# A nanobody against a calponin-homology domain, substitution by substitution

## The starting design and how it sat

Our target was a calponin-homology (CH) domain-containing protein from Pentapetalae, and the sequence shown may be one domain of it. The binder was a nanobody, a single antibody domain that reaches its target mainly through three loops, CDR1, CDR2 and CDR3. Everything here, structures and binding outcomes alike, was computed by a structure prediction model; nothing was measured in an assay. Residues are numbered sequentially along each chain as shown.

Target sequence: MATSIGIMDSAYFVGRNEILTWINNRLQLNLTRIEEAASGAVQCQMMDMTYPGVVPMHKVNFDAKTEYDMIQNYKVLQDVFNKLKIEKHIEVSRLVKGRPLDNLEFLQWLKRYCDSVNGGIMNENYNPVERRVKGGNRNVKGPKSSKSLQTNTMNYSGSGDSLSMN

Starting design: QVQLVESGGGLVQAGASLRLSCAASGSMSGLIPVQMGWYRQAPGKQRELVAAIIVVVDITNYADSVKGRFTISRDRAKNMVYLQMNSLKPEDTAVYYCNFTFLEGPRALHSWGQGTQVTVSS

Computed backbone of the complex, before any changes:
Amino acid sequence: MATSIGIMDSAYFVGRNEILTWINNRLQLNLTRIEEAASGAVQCQMMDMTYPGVVPMHKVNFDAKTEYDMIQNYKVLQDVFNKLKIEKHIEVSRLVKGRPLDNLEFLQWLKRYCDSVNGGIMNENYNPVERRVKGGNRNVKGPKSSKSLQTNTMNYSGSGDSLSMN
Amino acid sequence: QVQLVESGGGLVQAGASLRLSCAASGSMSGLIPVQMGWYRQAPGKQRELVAAIIVVVDITNYADSVKGRFTISRDRAKNMVYLQMNSLKPEDTAVYYCNFTFLEGPRALHSWGQGTQVTVSS
């Protein structure tokens, strides 16, 4: 993706790898495929990072594996969109099927929206790991985390895709 | 179309307090921001968030560097936002900007004030 292209056309050049990098760096996660975001939990936390505190994180399940559990995450997301008056239709039935192109398209939209709200200003005071732990995601730990779903990517995903933190 | 006017800045000694105010004027009628906030920009640095209110849920957020010293508040009836700044330090010297964030369809729109200078001498 090239930030020098005009403001309206950036979404067409944001590919799969840039979306994954965005998710992993911003939320301190280690996704390797777009389908892993089909659960809706990533989208919920992206909204929480954009508007810190807006998502009831205790209702977000980062371990959702069934379509039913994933649909519950998207219900949380829809409620957040309603509260914030966001007029974006969420194609939940398609997203939970894990189809890469459907999920990529929604995530591209989400990135454009979040970037628009952030206005190019980083929120360095948002701690995504702490936010998940306070929400009751038992498999996610704070500063001493080195486990599976933890966002500390040093040795978990191995070499090349763990650029975010050194 | 919306204009934000900050006030309350000035030159003060370290340890002093200031209260910044931000008022909306112009054709803002009928619009309710989703977020109100204070940002600051020191010379040679990027603009950074100081404090924000997420209006619909009335949640406040602060930069770590100001927690415990600054308090953001608002007047719900008048779409005004305030920043009480206590125990000021030379590091707080910056131009402080008010921002209201609105939603218009699928986009977030920002209104910025002109900024007010806060200078804290050591």

In the starting pose, V34 in CDR1 and I54 in CDR2 lay against the target's Y51, an aromatic loop residue. Nearby in CDR2, V56 rested on the target's L84, and the side chain of N61 hydrogen-bonded to the backbone of the target's P52. From CDR3, L103 met the target's Y113, while A108 and H110 sat along S116 and V117. The framework contributed too: Y39, R47 and W112 touched the target's I121, and D64 reached N125.

Each variant below was compared with the running best, meaning the best design up to that point.

## V to H at position 56, with I to Y at position 59

This variant changed two CDR2 residues, and it was predicted to bind far more weakly than the running best, which stayed as it was. V56 had packed on the target's L84, and I59 had only grazed P52, G53 and V54. With H56 and Y59 in place, the model found no placement it trusted. Both new side chains are larger and more polar, which may have suited this snug stretch poorly, but the two effects can't be separated.

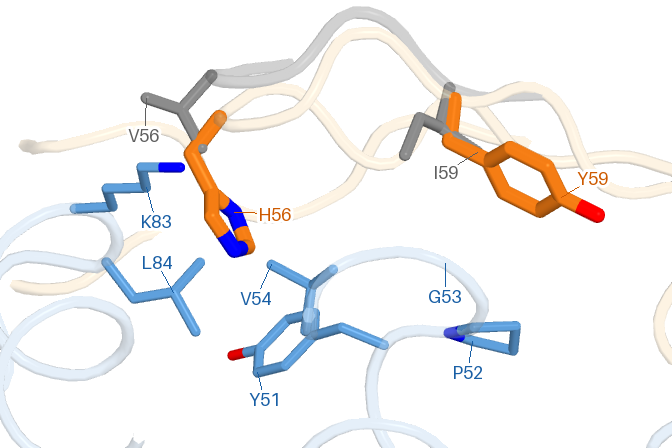
Close-up of I59Y and V56H laid onto the earlier design's pose, with the old side chains in gray, the new ones in orange and the target's residues, including G53 and L84, in blue. Throughout, dashed lines are the polar contacts of just the one model drawn; the description keeps to bonds found in a majority of the models.

## Q to H at position 35

Here a single CDR1 residue changed, and the prediction was again far weaker binding. The running best was kept. Q35 had made only light contact with the target's T50 and Y51, yet with H35 the model could not settle on a reliable pose. Histidine's bulkier ring may have been harder to fit there, though so slight a starting contact doesn't really explain so large a loss.

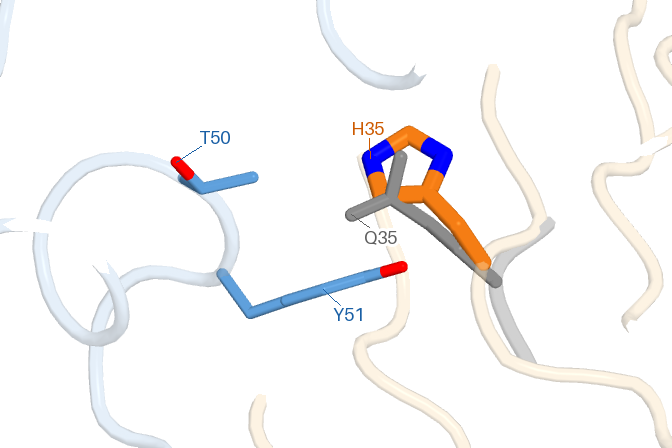
Close-up of Q35H laid onto the earlier design's pose, beside the target's T50 and Y51.

## I to E at position 54, with R to L at position 107

One substitution fell in CDR2 and the other in CDR3; together they were predicted to weaken binding greatly, so the design carried forward did not change. I54 had packed on the target's Y51, while R107 had only brushed S116. No dependable pose emerged for the pair. A plausible reason is that E54 put a charge where a greasy side chain had met an aromatic ring, but R107L may have contributed.

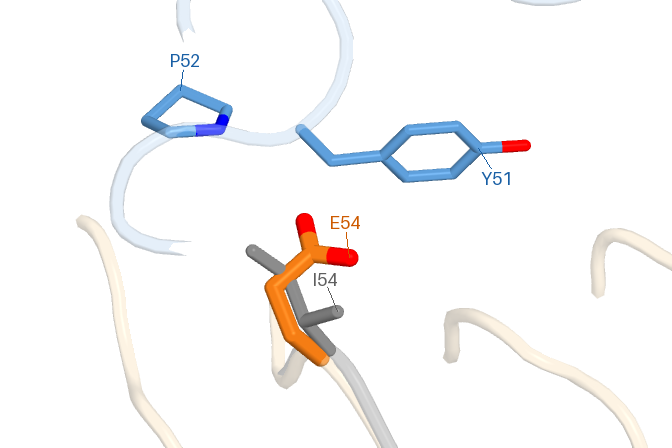
Close-up of I54E laid onto the earlier design's pose, near the target's Y51 and P52.

## V to T at position 56

Back to CDR2, with one substitution. This variant was predicted to bind more tightly, and it became the running best. V56 had rested on the target's L84. T56 gave up that contact, and its side chain hydrogen-bonded to the backbone of the target's K83 instead. Threonine is close to valine in size but carries a hydroxyl group, so the likely gain was a polar partner at little cost in bulk.

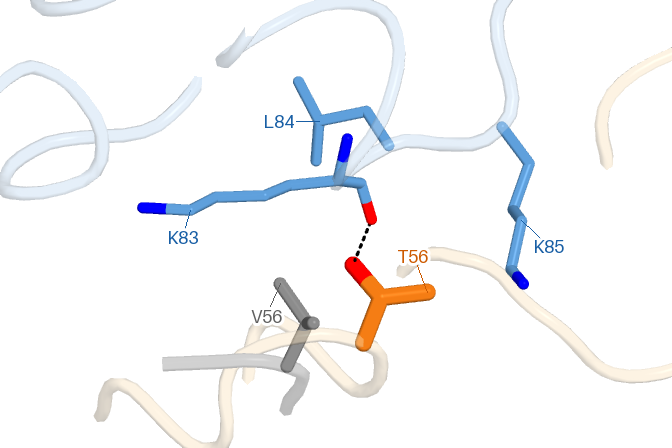
Close-up of V56T, with the target's K83, L84 and K85.

## M to Q at position 36, with N to S at position 61

The next variant paired a CDR1 substitution with one in CDR2, and its predicted binding was far weaker. The running best stood. M36 had no steady contact with the target. N61 had both packed on the target's P52 and hydrogen-bonded to its backbone through the side chain. The model gave no trustworthy pose for Q36 and S61 together, so the contacts can't tell us which substitution did the harm.

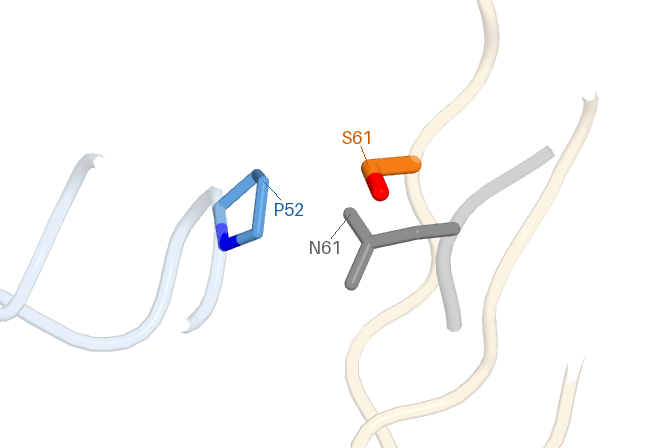
Close-up of N61S beside the target's P52.

## N to S at position 61, with L to V at position 103

N61S returned here, now alongside a CDR3 substitution. This time the variant was predicted to bind far more tightly, and both substitutions were carried forward. S61 only skimmed the target's P52, so the hydrogen bond from N61 was gone. L103 had packed on K85 and Y113; V103 packed on I86 and Y113.

The whole pose shifted as well. I54 now also reached the target's V54, T101 packed on V117, and the backbone of G105 hydrogen-bonded to the backbone of E87. In exchange, A108 and H110 lost their contacts with V117. The smaller valine may have let CDR3 settle differently, but neither substitution can claim the gain alone.

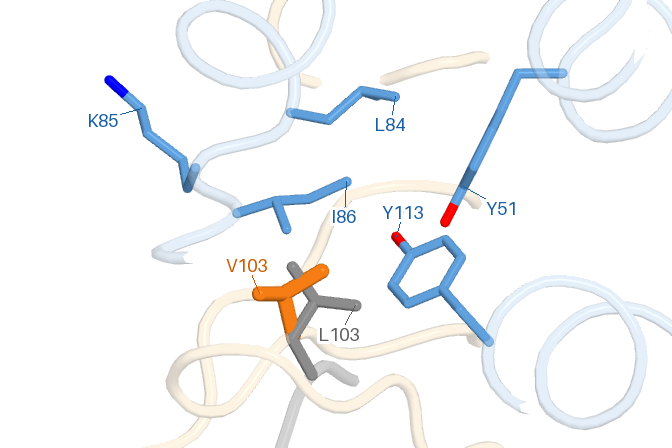
Close-up of L103V among the target's Y51, L84, K85, I86 and Y113.

## I to T at position 32, T to V at position 101 and R to P at position 107

With one substitution in CDR1 and two in CDR3, this variant was predicted to bind far more weakly, and the running best remained in place. I32 had packed on the target's K85, and T101 on V117; neither replacement kept a steady contact. P107 merely touched S116, much as R107 had merely touched Y113.

The pose moved, too. A108 and H110 regained contacts around S116 and V117, but the backbone bond between G105 and the target's E87 disappeared, along with V103's contact with I86 and P106's with K88. Proline is rigid and may have disturbed the loop, though three substitutions came at once.

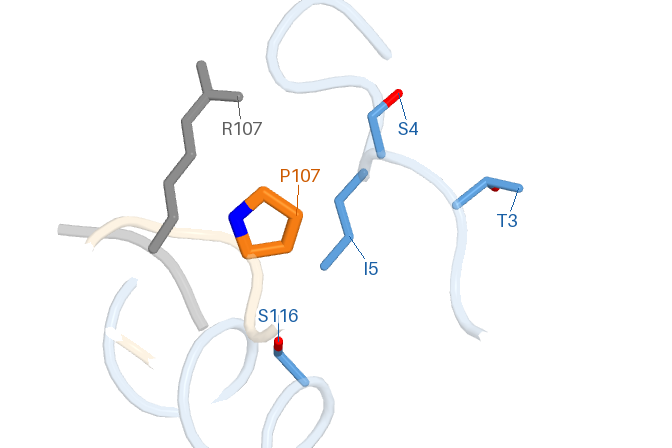
Close-up of R107P, with the old binder laid onto the new pose, near the target's T3, S4, I5 and S116.

## T to I at position 60

This was a single CDR2 substitution, and predicted binding was about the same. The running best was not replaced. Neither T60 nor I60 had a steady contact with the target, which probably explains why a switch from polar to greasy mattered so little. The one new contact was elsewhere, between the binder's N99 and the target's N118.

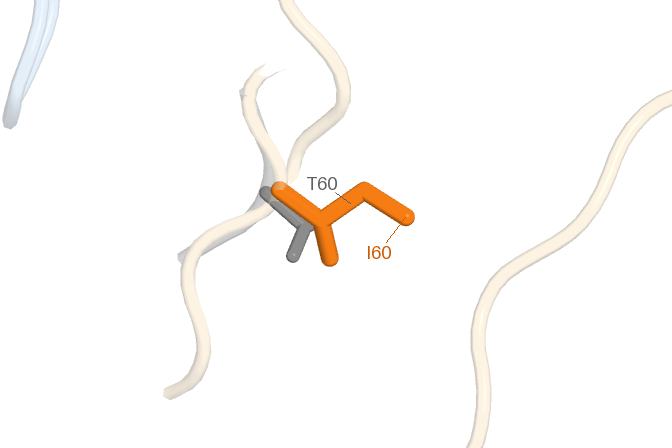
Close-up of T60I, where no target residue is close enough to be drawn.

## T to V at position 56

Position 56 went back to the residue it had at the start, and the variant was predicted to bind far more weakly. T56 therefore stayed. Its side chain had hydrogen-bonded to the backbone of the target's K83 and packed on K85, whereas V56 packed on L84. Valine can't make that side-chain hydrogen bond, a likely part of the loss. I32 also let go of K85, T101 of V117 and V103 of Y113, and new contacts from P106 to W109 and H110 to V117 evidently did not compensate.

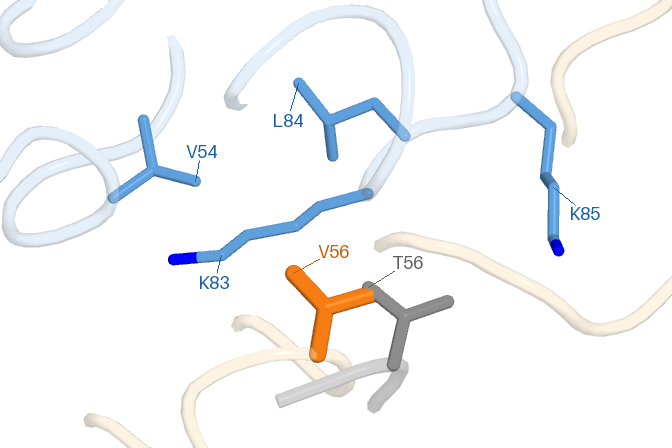
Close-up of T56V, with the target's V54, K83, L84 and K85.

## T to E at position 56

The same CDR2 position now received a glutamate, and this variant too was predicted to bind far more weakly, leaving the running best unchanged. Negative E56 did pack on the target's positive K83, but the hydrogen bond to K83's backbone and the contact with K85 were gone. The pose shifted, and I32 and T101 lost their contacts with K85 and V117. Opposite charges were not enough here, perhaps because glutamate is longer than threonine.

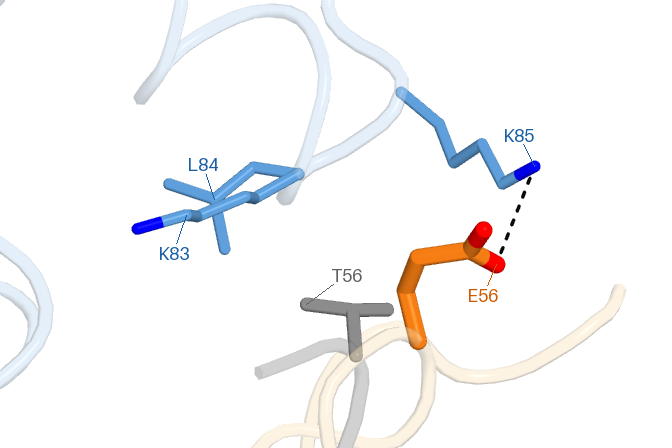
Close-up of T56E, with the target's K83, L84 and K85.

## A to L at position 108

In CDR3, this lone substitution was predicted to make binding far weaker, and A108 was kept. A108 had packed on the target's Y113 and S116; L108 packed on Y113 and V117. So position 108 still had contacts, but the pose around it moved: V34 traded Y51 for K85, V103 traded I86 for K85, and T101 lost V117. Leucine's extra bulk probably pushed the loop out of its earlier fit.

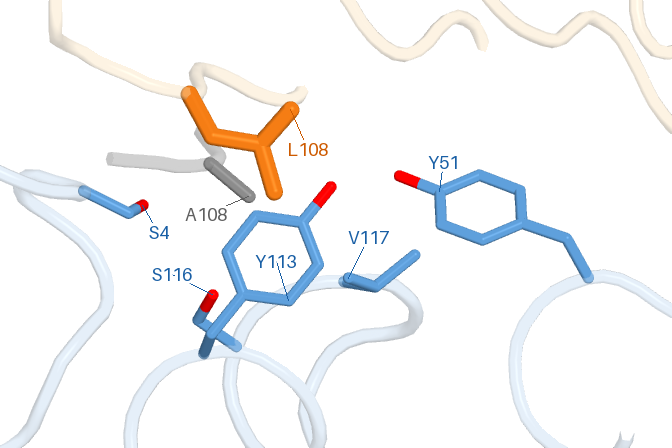
Close-up of A108L among the target's S4, Y51, Y113, S116 and V117.

## P to L at position 33, M to Q at position 36 and H to A at position 110

Two CDR1 substitutions joined one in CDR3, and the variant was predicted to bind more tightly. All three were carried forward. Positions 33 and 36 had no steady contact with the target before or after. At position 110, the side chain of H110 had hydrogen-bonded to the backbone of the target's S116, while A110 only grazed S116 and V117. V103 also lost Y113. On paper these are losses, so the contacts do not explain the improvement, and no single substitution can be credited.

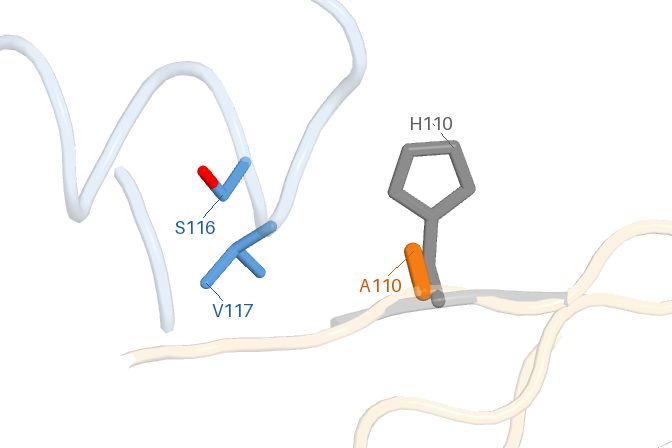
Close-up of H110A beside the target's S116 and V117.

## T to M at position 101

This CDR3 substitution stood alone, and the variant was predicted to bind more weakly, so T101 stayed. T101 had packed on both Y51 and V117 of the target; M101 kept only V117. In the framework, R47 lost its contact with I121. Methionine is longer and more flexible, and it may have fitted less well between the two target residues.

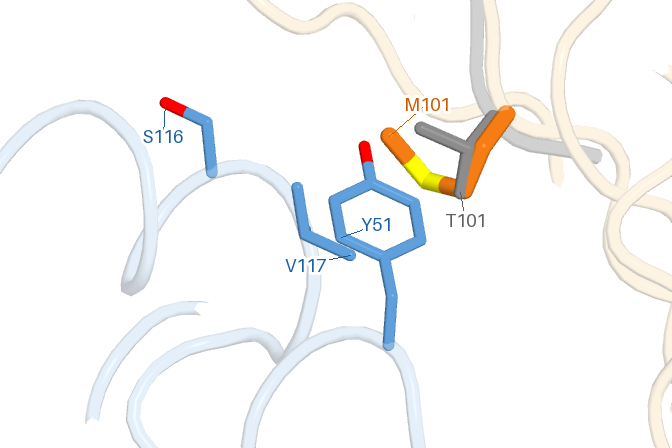
Close-up of T101M, with the target's Y51, S116 and V117.

## I to K at position 59, T to V at position 101 and R to P at position 107

T101V and R107P appeared together again, now with a CDR2 substitution, and predicted binding was far weaker. The running best held. K59 kept I59's packing on the target's G53 and even added a side-chain hydrogen bond to its backbone. V101 kept V117 but lost Y51, and P107 packed on R112 and S116.

Missing once more were G105's backbone bond to E87, V103's contact with I86 and P106's with K88. The CDR3 pair may be behind that shared pattern, but it was never tested by itself.

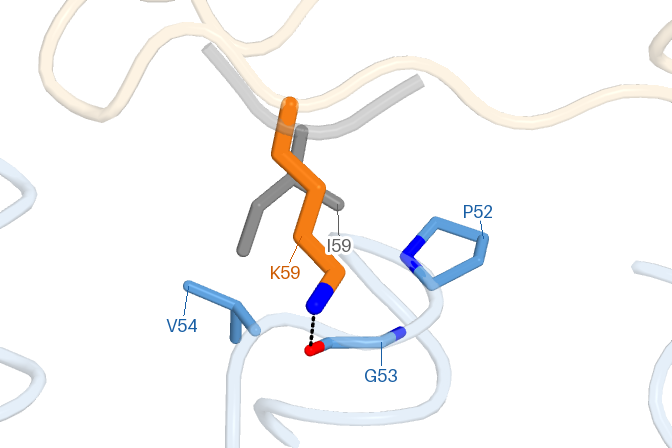
Close-up of I59K beside the target's P52, G53 and V54.

## I to N at position 32

For this one CDR1 substitution, predicted binding was about the same, and I32 was retained. Both I32 and N32 packed on the target's K85, which probably explains the small effect. V34 gained a contact with L84, and D64 regained a backbone hydrogen bond to N125, with no visible benefit.

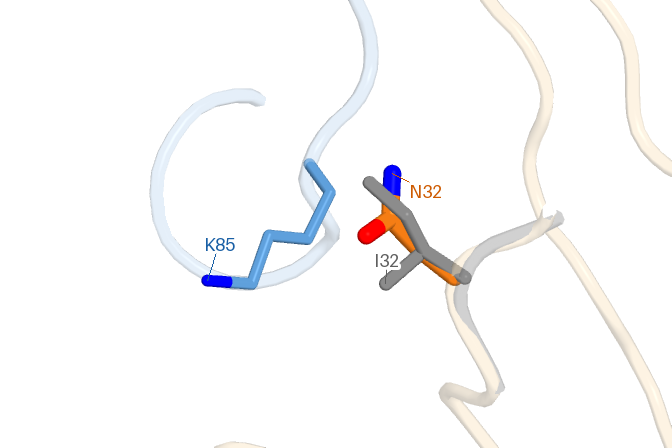
Close-up of I32N beside the target's K85.

## Q to K at position 35, T to I at position 101 and G to P at position 105

The substitutions here were one in CDR1 and two in CDR3, and the variant was predicted to bind more weakly than the running best, which was kept. K35 still packed on the target's Y51, as Q35 had. I101 held V117 but lost Y51. P105 packed on E87 without the backbone hydrogen bond that G105 had made, in keeping with proline's reduced capacity for such bonds. V103 also lost I86. The three effects can't be untangled.

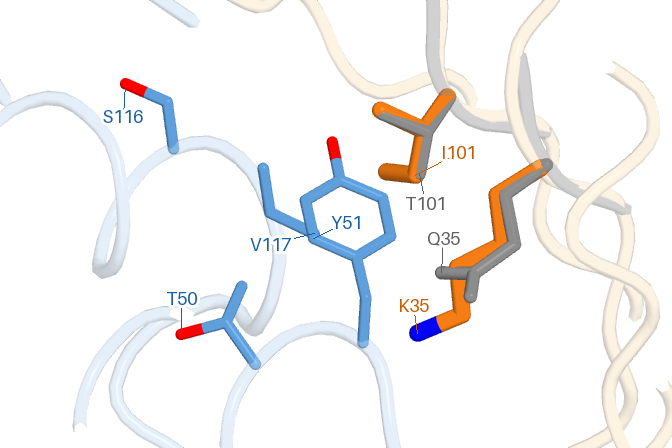
Close-up of Q35K and T101I, with the old binder laid onto the new pose, near the target's T50, Y51, S116 and V117.

## The overall best design

The overall best was the running best set by P33L, M36Q and H110A, which also carried V56T, N61S and L103V. It was predicted to bind far more tightly than the starting design, and the model was confident in its interface.

Overall best design: QVQLVESGGGLVQAGASLRLSCAASGSMSGLILVQQGWYRQAPGKQRELVAAIIVTVDITSYADSVKGRFTISRDRAKNMVYLQMNSLKPEDTAVYYCNFTFVEGPRALASWGQGTQVTVSS

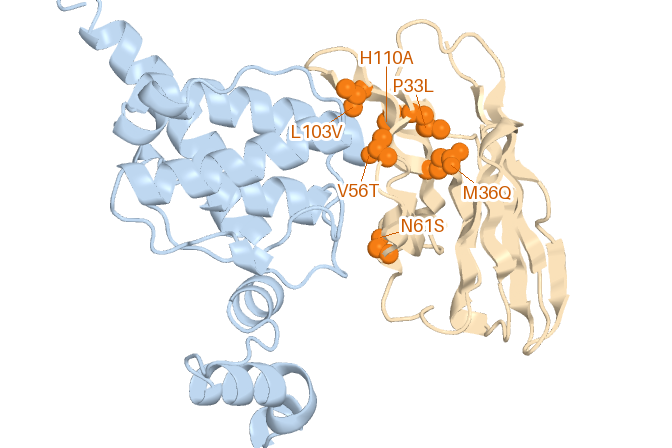
The whole final complex, with the target in pale blue, the binder in pale orange and the side chains that differ from the start as orange spheres.

## What this target wants from a binder

The predictions favor a compact, mostly uncharged surface around the target's Y51, with V34, Q35, I54 and T101 packed against it. Q35H was costly alone; Q35K and I54E appeared only in weaker combinations.

Position 56 gave the clearest lesson. The predictions favor a short side chain that can hydrogen-bond to K83's backbone: threonine beat valine in both directions, glutamate did far worse, and histidine failed in company.

In CDR3, they favor small residues. T101 spanned Y51 and V117, and every replacement came with weaker predicted binding, though only methionine was tested alone. A108 looked best left small. G105's backbone bond to E87 seems worth protecting, since the variants that lost it were all weaker, and proline at 105 or 107 is a risk, if an unisolated one. V103, resting on I86, arrived in a successful pair.

Some positions were forgiving: T60I and I32N changed little. Others depended on context, since N61S and M36Q failed together yet each later joined a successful combination. And a new contact, such as K59's hydrogen bond, did not guarantee a better prediction. What the predictions favor is the fit of the whole interface.